# Mutating a minibinder against a Campylobacter volucris secretion protein

The binder covered a mostly helical surface of a type II secretion system F family protein from Campylobacter volucris. Hydrophobic side chains lay among charged ones there, with a pair of strand lysines at one edge. The binder, a 64-residue helical protein, met this surface mainly with its second and third helices and the loop between them.

Target sequence: MKDFIITYIFNHKEKQSIIKAKNLYEARIKALQKYDTLVEVKEYFAQKNTKIKEEELIFILKDLHMILKAGLSLQEAVLEFSQHSYDKKITFMFNQIYQRLKNGSTYEEAFKDLFNPRELAILKICEGKEELNEAFKIIIALKEKQIKNLKQFKKAIS

Starting binder: MPDSPEEYDRAYREAEAAAEQLPPDLRDRALNLLHETRRERERLGGRGGYLAVVVLESLARRAQ

Structure prediction before any mutation:
């Protein structure tokens, strides 16, 4: 099975989604059955695309945290981000997380590709306490500290 | 990545317009979130907030 990014129109805006199919023909047929206004179907090569820069990820996580504070469930928020993303890497990343959550994975398992072991441990602890907003706040702060420490180190050895 | 002031401002105005069509309780909550995105973006030097704004617009339009 291969991954295909579907671009479609909803409320006069381009949106993206992911479909799994054997080939481009099957992907297009599946997309036409699901979406009325189809713009494009392209294969997505995860190994070919670069990772999201950590600094960019921090801004995305801050936006996600803000939406969670507004009262959306994690599953709803992740779905929304996967559908309204302007970047294929973000679409693919949040779609993977959404599918894991939909299939009953823990938050730790769902975010395994985004967070390091310390960040995942925090997520696991806060999930058990139903303190998800606090978990994201802490993880964002840790990532910000990591980037700050790296910049200070690079300055010291230049 | 559409972090330009023009793209953010356009998205913000569209989300604000969608939020204004909501029942008063939901409208006030949506507008407060929009104000939070703008304040945070200003504090961070004009970066971030775009994804939150476009998601809020989508949610507001679905709730209408």
């Amino acid at each position: 099975m291969k991954d295909f990014i579907i671009t479609y129109i909803f409320n006069h805006k381009e949106k993206q989604s992911i479909i799994k199919a054997k080939n481009l023909y099957e992907a297009r047929i599946k997309a036409l059955q699901k979406y009325d206004t189809l713009v494009e179907v392209k294969e997505y090569f995860a190994q070919k695309n670069t990772k999201i820069k950590e600094e960019e990820l921090i801004f995305i996580l801050k936006d996600l945290h803000m939406i969670l504070k507004a009262g959306l469930s994690l599953q709803e928020a992740v779905l929304e981000f996967s559908q309204h993303s302007y970047d294929k890497k973000i679409t693919f990343m949040f779609n993977q997380i959404y599918q894991r959550l939909k299939n009953g994975s823990t938050y730790e398992e769902a975010f395994k590709d985004l967070f390091n072991p310390r960040e995942l441990a925090i997520l696991k602890i806060c999930e058990g306490k139903e303190e998800l907003n606090e978990a994201f706040k802490i993880i964002i702060a840790l990532k910000e500290k990591q980037i700050k420490n790296l910049k200070q180190f690079k300055k010291a050895i230049s | 990545m559409p972090d330009s002031p023009e793209e953010y401002d356009r998205a913000y105005r569209e989300a604000e317009a969608a939020a204004e069509q909501l029942p008063p309780d939901l409208r006030d909550r949506a507008l407060n979130l929009l104000h939070e995105t703008r304040r945070e973006r200003e504090r961070l030097g004009g970066r971030g907030g775009y994804l939150a704004v476009v998601v809020l617009e989508s949610l507001a339009r679905r709730a209408q």

All structures and outcomes below came from computer predictions, and none was checked by experiment.

1. The first candidate carried Thr37Ile in the binder's second helix, where threonine lay against the target's Met66. The mutation was predicted to be helpful, and this became the best design so far. Isoleucine kept the contact, probably suiting the methionine better because it is likewise branched but entirely nonpolar.

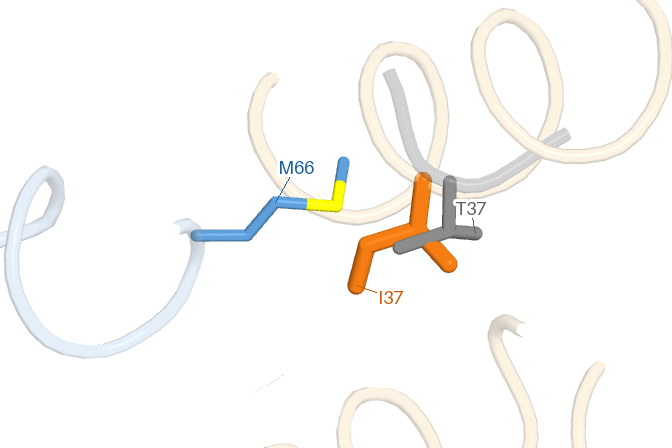
Thr37Ile beside the target's Met66, with the old side chain in gray, the new one in orange and the target in blue. Each close-up shows one of several predicted models, with close polar atoms joined by dashes; the discussion ignores those that don't recur across predictions.

2. Glu36Leu, in the same helix, replaced a glutamate that only grazed the target's Met66. Predicted binding was weaker. Leucine came no closer to real packing, so the charge was apparently given up for nothing, and the binder's Ser58 also lost contact with the target's His84.

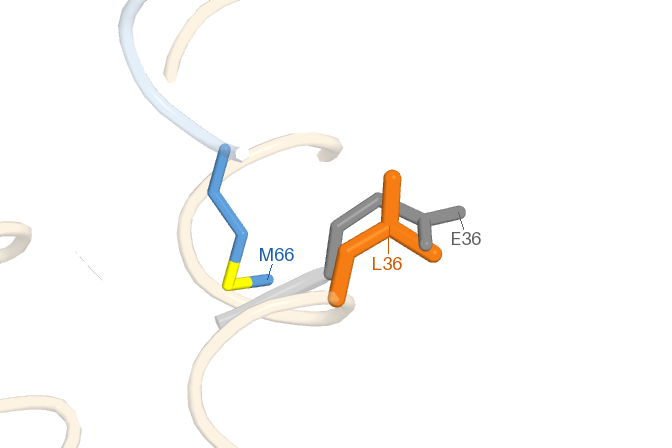
Glu36Leu near the target's Met66.

3. Ala52Asp altered the third helix, where alanine packed against the target's Asp63 and Ile67 and hydrogen-bonded to Asp63 through its backbone. The change was predicted to be very harmful, and the binder could not be placed reliably. A carboxylate here would probably be repelled by Asp63 and poorly solvated beside Ile67.

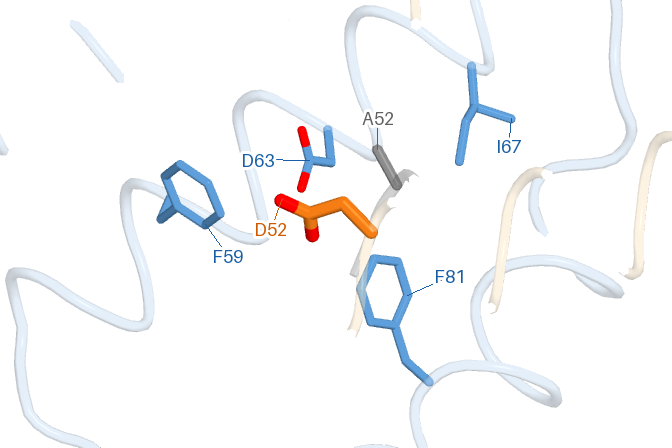
Ala52Asp with the target's Phe59, Asp63, Ile67 and Phe81.

4. Arg47Gly removed a side chain that reached from the binder's connecting loop to the target's Phe59. Predicted binding weakened. Glycine hardly reached the ring, and the binder's Met1 and Ser58 lost contacts with the target's Glu56 and His84, respectively. The long arginine had probably provided useful cover for the aromatic surface.

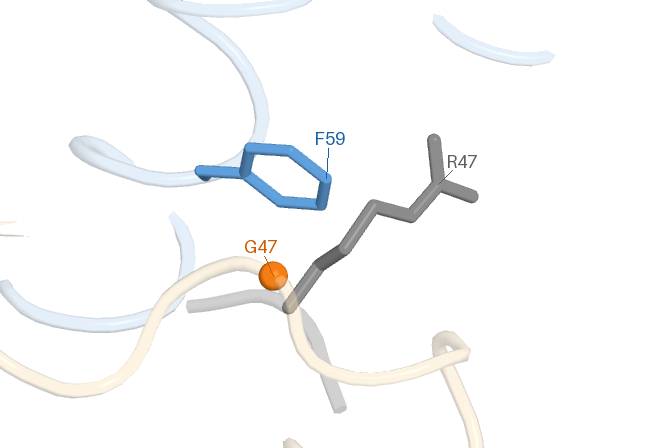
Arg47Gly beside the target's Phe59.

5. Val55Met changed a third-helix residue nestled against the target's Ile67, Glu80 and Phe81. This candidate had much weaker predicted binding. Methionine kept those neighbors and also reached the target's Ala77, but the binder's Ser58 came away from the target's His84. The longer side chain may have wedged the helix out of its seat.

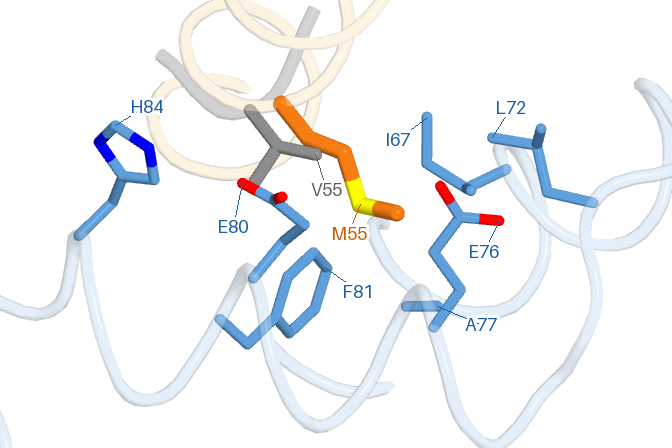
Val55Met among the target's Ile67, Ala77, Glu80, Phe81 and His84.

6. Gly49Ile/Glu57Asp/Ser58Leu altered the loop and third helix. On the target, the Gly49 backbone had hydrogen-bonded to Asp63, Glu57 had paired with Lys13, and Ser58 had hydrogen-bonded to Glu80 and His84. The combination was predicted to be very harmful and gave no dependable complex. Crowding the loop, shortening the acid or removing the hydroxyl could each have been responsible.

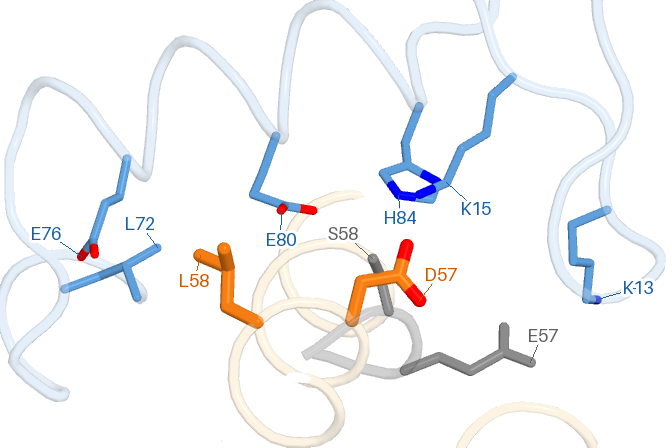
Ser58Leu and Glu57Asp, laid onto the earlier design's pose, near the target's Lys13, Lys15, Glu80 and His84.

7. In Arg47Trp/Leu51Ile/Ala52Arg, the old arginine had covered the target's Phe59 and the alanine had touched its Asp63 and Ile67. Leu51, in the third helix, had packed against the target's Ile60, Asp63, Phe81 and Tyr86, with a backbone hydrogen bond to Asp63. Predicted binding was far weaker, and the binder's position became uncertain. Arginine may have been too large for the alanine's place, although the other mutations could also have contributed.

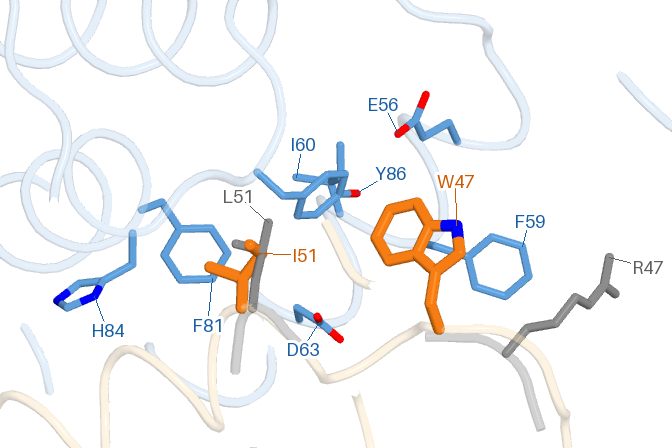
Leu51Ile and Arg47Trp, laid onto the earlier design's pose, with the target's Phe59, Ile60, Asp63, Phe81 and Tyr86.

8. Met1Ser/Leu44Met/Leu51Ala changed Leu51 again, along with the N-terminal methionine, which touched the target's Glu56, Phe59 and Tyr86, and a second-helix leucine resting on Phe59. Together they were predicted to be harmful. Met44 stayed on Phe59, but Ser1 made no lasting contact, and Ala51 kept its backbone bond while losing the target's Ile60 and Tyr86. Reduced hydrophobic packing was the likely cost.

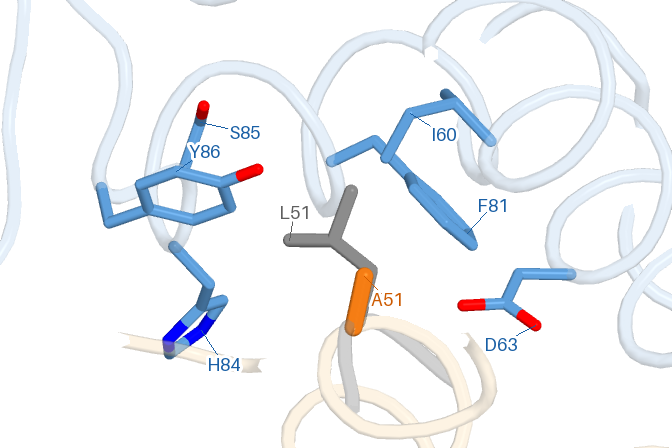
Leu51Ala with the target's Ile60, Asp63, Phe81 and Tyr86.

9. Leu44Asp/Arg47Thr/Val54Tyr replaced two residues on the target's Phe59 and a third-helix valine on its His84. Predicted binding weakened sharply. All three kept those partners, and Asp44 gained a salt bridge to the target's Lys62, but the binder's Ser58 lost His84. Short polar side chains may have covered Phe59 poorly, or tyrosine may have displaced the helix.

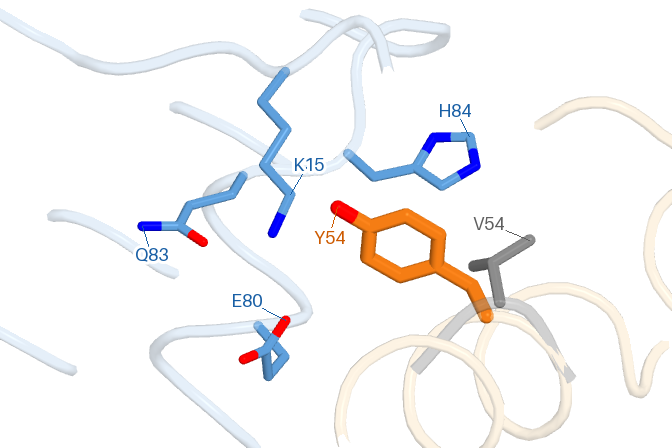
Val54Tyr near the target's Lys15, Glu80, Gln83 and His84.

10. Leu51Tyr put an aromatic ring where leucine had met the target's Ile60, Asp63, Phe81 and Tyr86. It was predicted to be harmful. Tyrosine kept the backbone bond but exchanged Tyr86 for the target's Ser85, while the binder's Ser58 lost the target's His84 and the binder's Arg61 approached the like-charged Lys13 of the target. The extra bulk seemed to shift the whole helix.

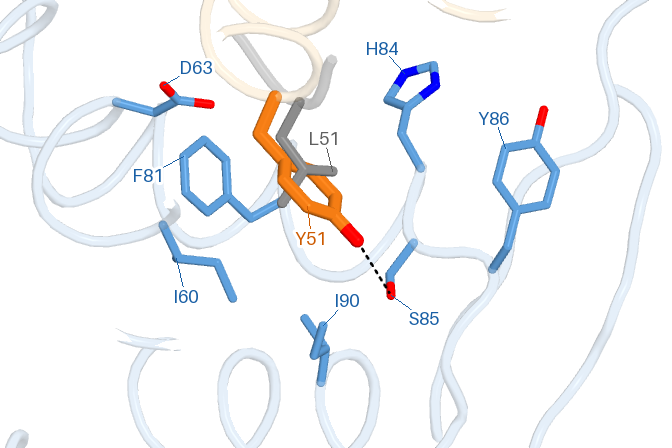
Leu51Tyr among the target's Ile60, Asp63, Phe81, Ser85 and Tyr86.

11. Met1Val/Gly48Glu/Gly49Ala changed the N-terminus, which lay on the target's Glu56, Phe59 and Tyr86, and two loop glycines. Gly48 had brushed the target's Phe59 and Asp63, and Gly49 had bonded to Asp63. Predicted binding was much weaker, with no trustworthy docked arrangement. The loop may have needed glycine's backbone freedom, and a new acid near Asp63 could have added repulsion.

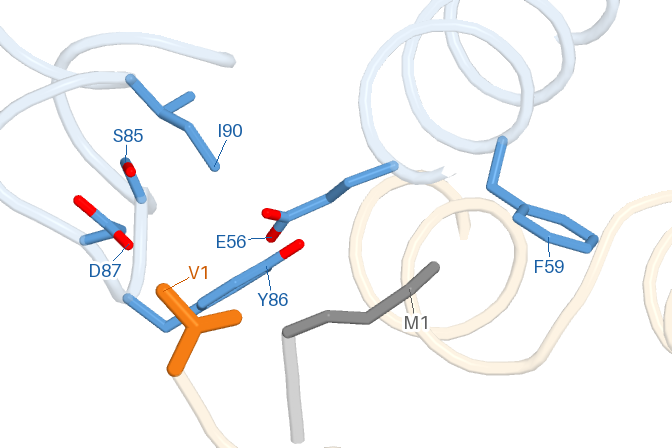
Met1Val, laid onto the earlier design's pose, near the target's Glu56, Phe59 and Tyr86.

12. Tyr50Leu replaced a third-helix ring that packed against the target's Tyr86. The candidate's predicted binding was weaker. Leucine still touched Tyr86, so the contacts alone did not explain the loss, though one aromatic ring may have suited another better.

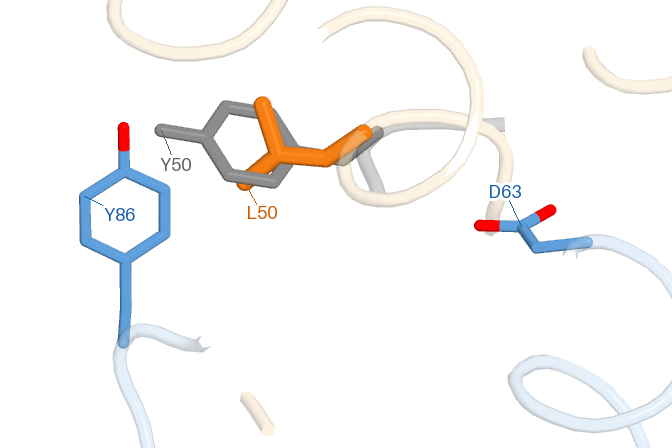
Tyr50Leu with the target's Asp63 and Tyr86.

13. Arg47Tyr exchanged the loop arginine on the target's Phe59 for an aromatic residue. This was predicted to be very harmful, leaving the binding geometry unresolved. Rings often pack well together, but this site may have required a flexible chain or a positive charge.

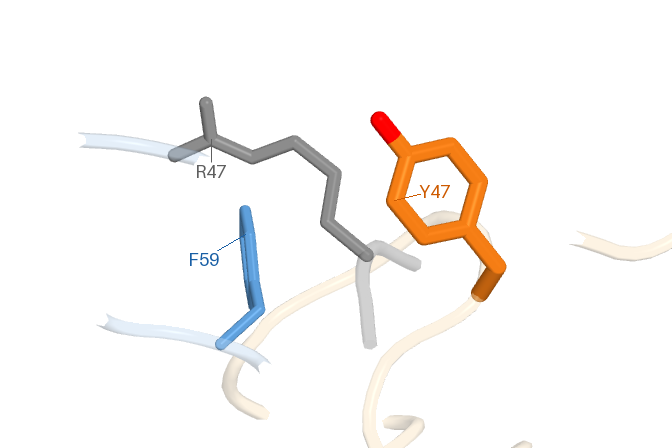
Arg47Tyr beside the target's Phe59.

14. Leu33Glu/Arg47Val/Arg62Thr changed a second-helix leucine on the target's Ala70, the arginine on its Phe59, and a third-helix arginine paired with its Glu80. Predicted binding fell greatly. Glu33 and Val47 kept their partners, but Thr62 had none, and the binder's Ala52 lost its backbone bond to the target's Asp63. The missing polar links and a charge against Ala70 were all plausible causes.

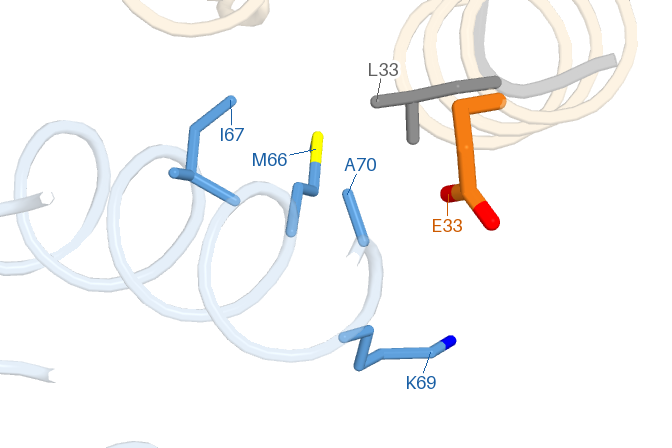
Leu33Glu near the target's Met66, Ile67, Lys69 and Ala70.

15. Leu44Gln/Arg47Lys/Val54Met revisited two residues on the target's Phe59 and the valine on its His84. Predicted binding was stronger, and these mutations joined Ile37 in the best design so far. All three kept their partners, Gln44 added a hydrogen bond to the target's Lys62, and the binder's Arg43 no longer sat close to that like charge. Flexible side chains probably preserved the packing while improving the polar fit, but no mutation could be credited alone.

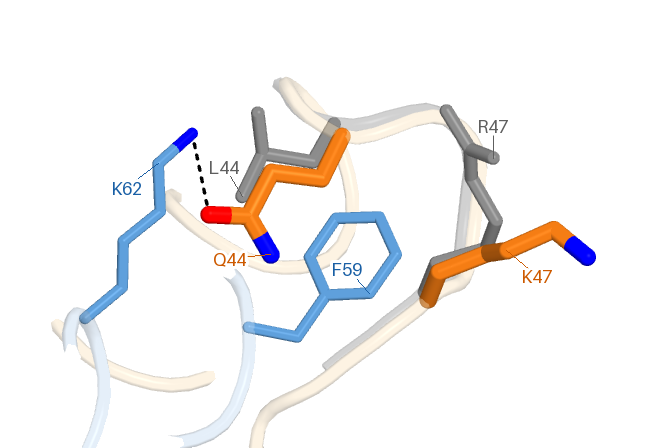
Leu44Gln and Arg47Lys with the target's Phe59 and Lys62.

16. Ser4Pro/Glu40Gln/Leu56Tyr changed an N-terminal serine and a third-helix leucine, neither in steady contact with the target, and a second-helix glutamate that paired with the target's Lys62 and lay on its Met66. The set was predicted to be harmful. Pro4 skimmed the target's Tyr86 and Tyr56 reached its Ile67 and Ala70, but Gln40 lacked the salt bridge and the binder's Gln44 lost its bond to Lys62. The new packing apparently did not repay these losses.

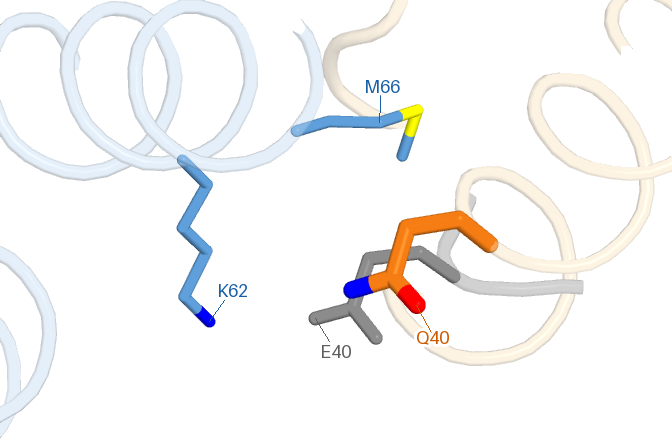
Glu40Gln beside the target's Lys62 and Met66.

17. Leu56Tyr was then made alone, replacing the same leucine that lacked a regular target partner. Predicted binding was far weaker. This time tyrosine made no steady contact either. The ring may have disturbed the binder's own packing, but the contacts did not explain why it fared worse alone than in combination.

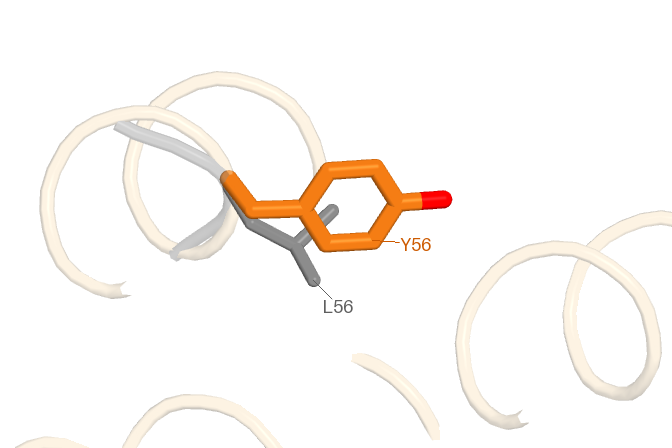
Leu56Tyr, with no target residue close enough to be drawn.

18. Lys47Val/Ala52Tyr/Met54Thr replaced the lysine on the target's Phe59, the alanine against its Asp63 and Ile67, and the methionine on its His84. The mutations were predicted to be very harmful, and no convincing complex emerged. As with aspartate and arginine, there was probably too little room for tyrosine at position 52, although the shorter neighbors may also have mattered.

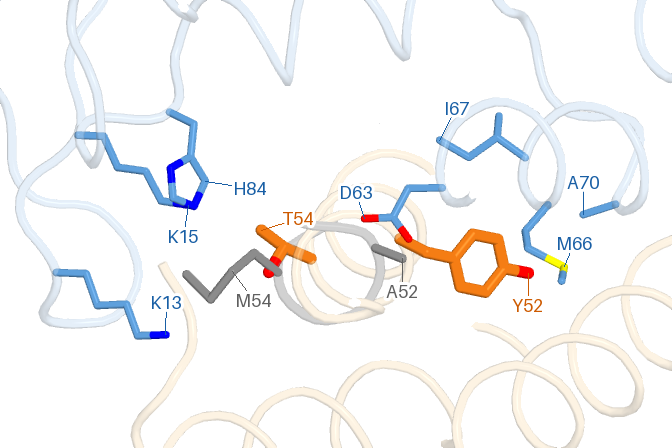
Ala52Tyr and Met54Thr near the target's Asp63, Met66, Ile67 and His84.

19. Met1Phe/Gly49Asp/Arg61His changed the methionine on the target's Tyr86, the glycine bonded to its Asp63, and a third-helix arginine that grazed its Asn11. Predicted binding was much weaker, and the binder had no well-defined position. Aspartate could have strained the loop and repelled Asp63, though its effect was not isolated.

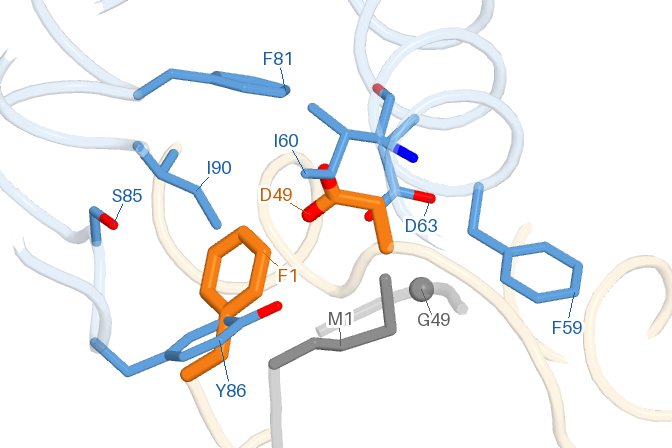
Met1Phe and Gly49Asp, laid onto the earlier design's pose, near the target's Phe59, Asp63 and Tyr86.

The best design overall was candidate 15, carrying Thr37Ile/Leu44Gln/Arg47Lys/Val54Met. Its interface was modelled with confidence, and its predicted binding was far stronger than that of the starting design.

Final binder: MPDSPEEYDRAYREAEAAAEQLPPDLRDRALNLLHEIRRERERQGGKGGYLAVMVLESLARRAQ

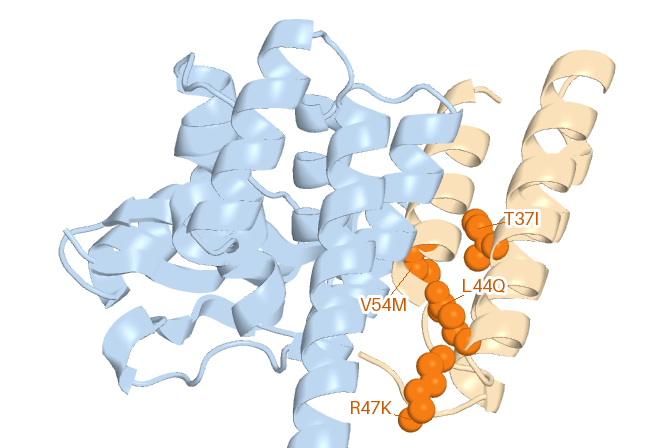
The final complex, with the target in pale blue, the binder in pale orange and the side chains that differ from the start as orange spheres.

For this target, the predictions favored a close-fitting core: backbone hydrogen bonds from the binder's Gly49, Leu51 and Ala52 to the target's Asp63, a leucine at 51 against the target's Ile60, Phe81 and Tyr86, and small side chains at 52 and 55 against its Ile67. Around that core, they favored a nonpolar residue at binder position 37 on the target's Met66, an aromatic at 50 on its Tyr86, and a flexible, positively charged chain at 47 on its Phe59. Gln44 and Met54 were favored as part of a set with Lys47.

At the rim, the best model paired the binder's Glu14 and Glu57 with the target's Lys13, Glu36 with Lys69, Glu40 with Lys62 and Arg62 with Glu80, while the binder's Ser58 bonded to the target's Glu80 and His84. The predictions argued against added bulk at binder positions 51, 55 and 56, charge at 52, and aromatic rings at 47. Every candidate that replaced Gly49 or Ala52 also fared very poorly, though usually with other mutations present.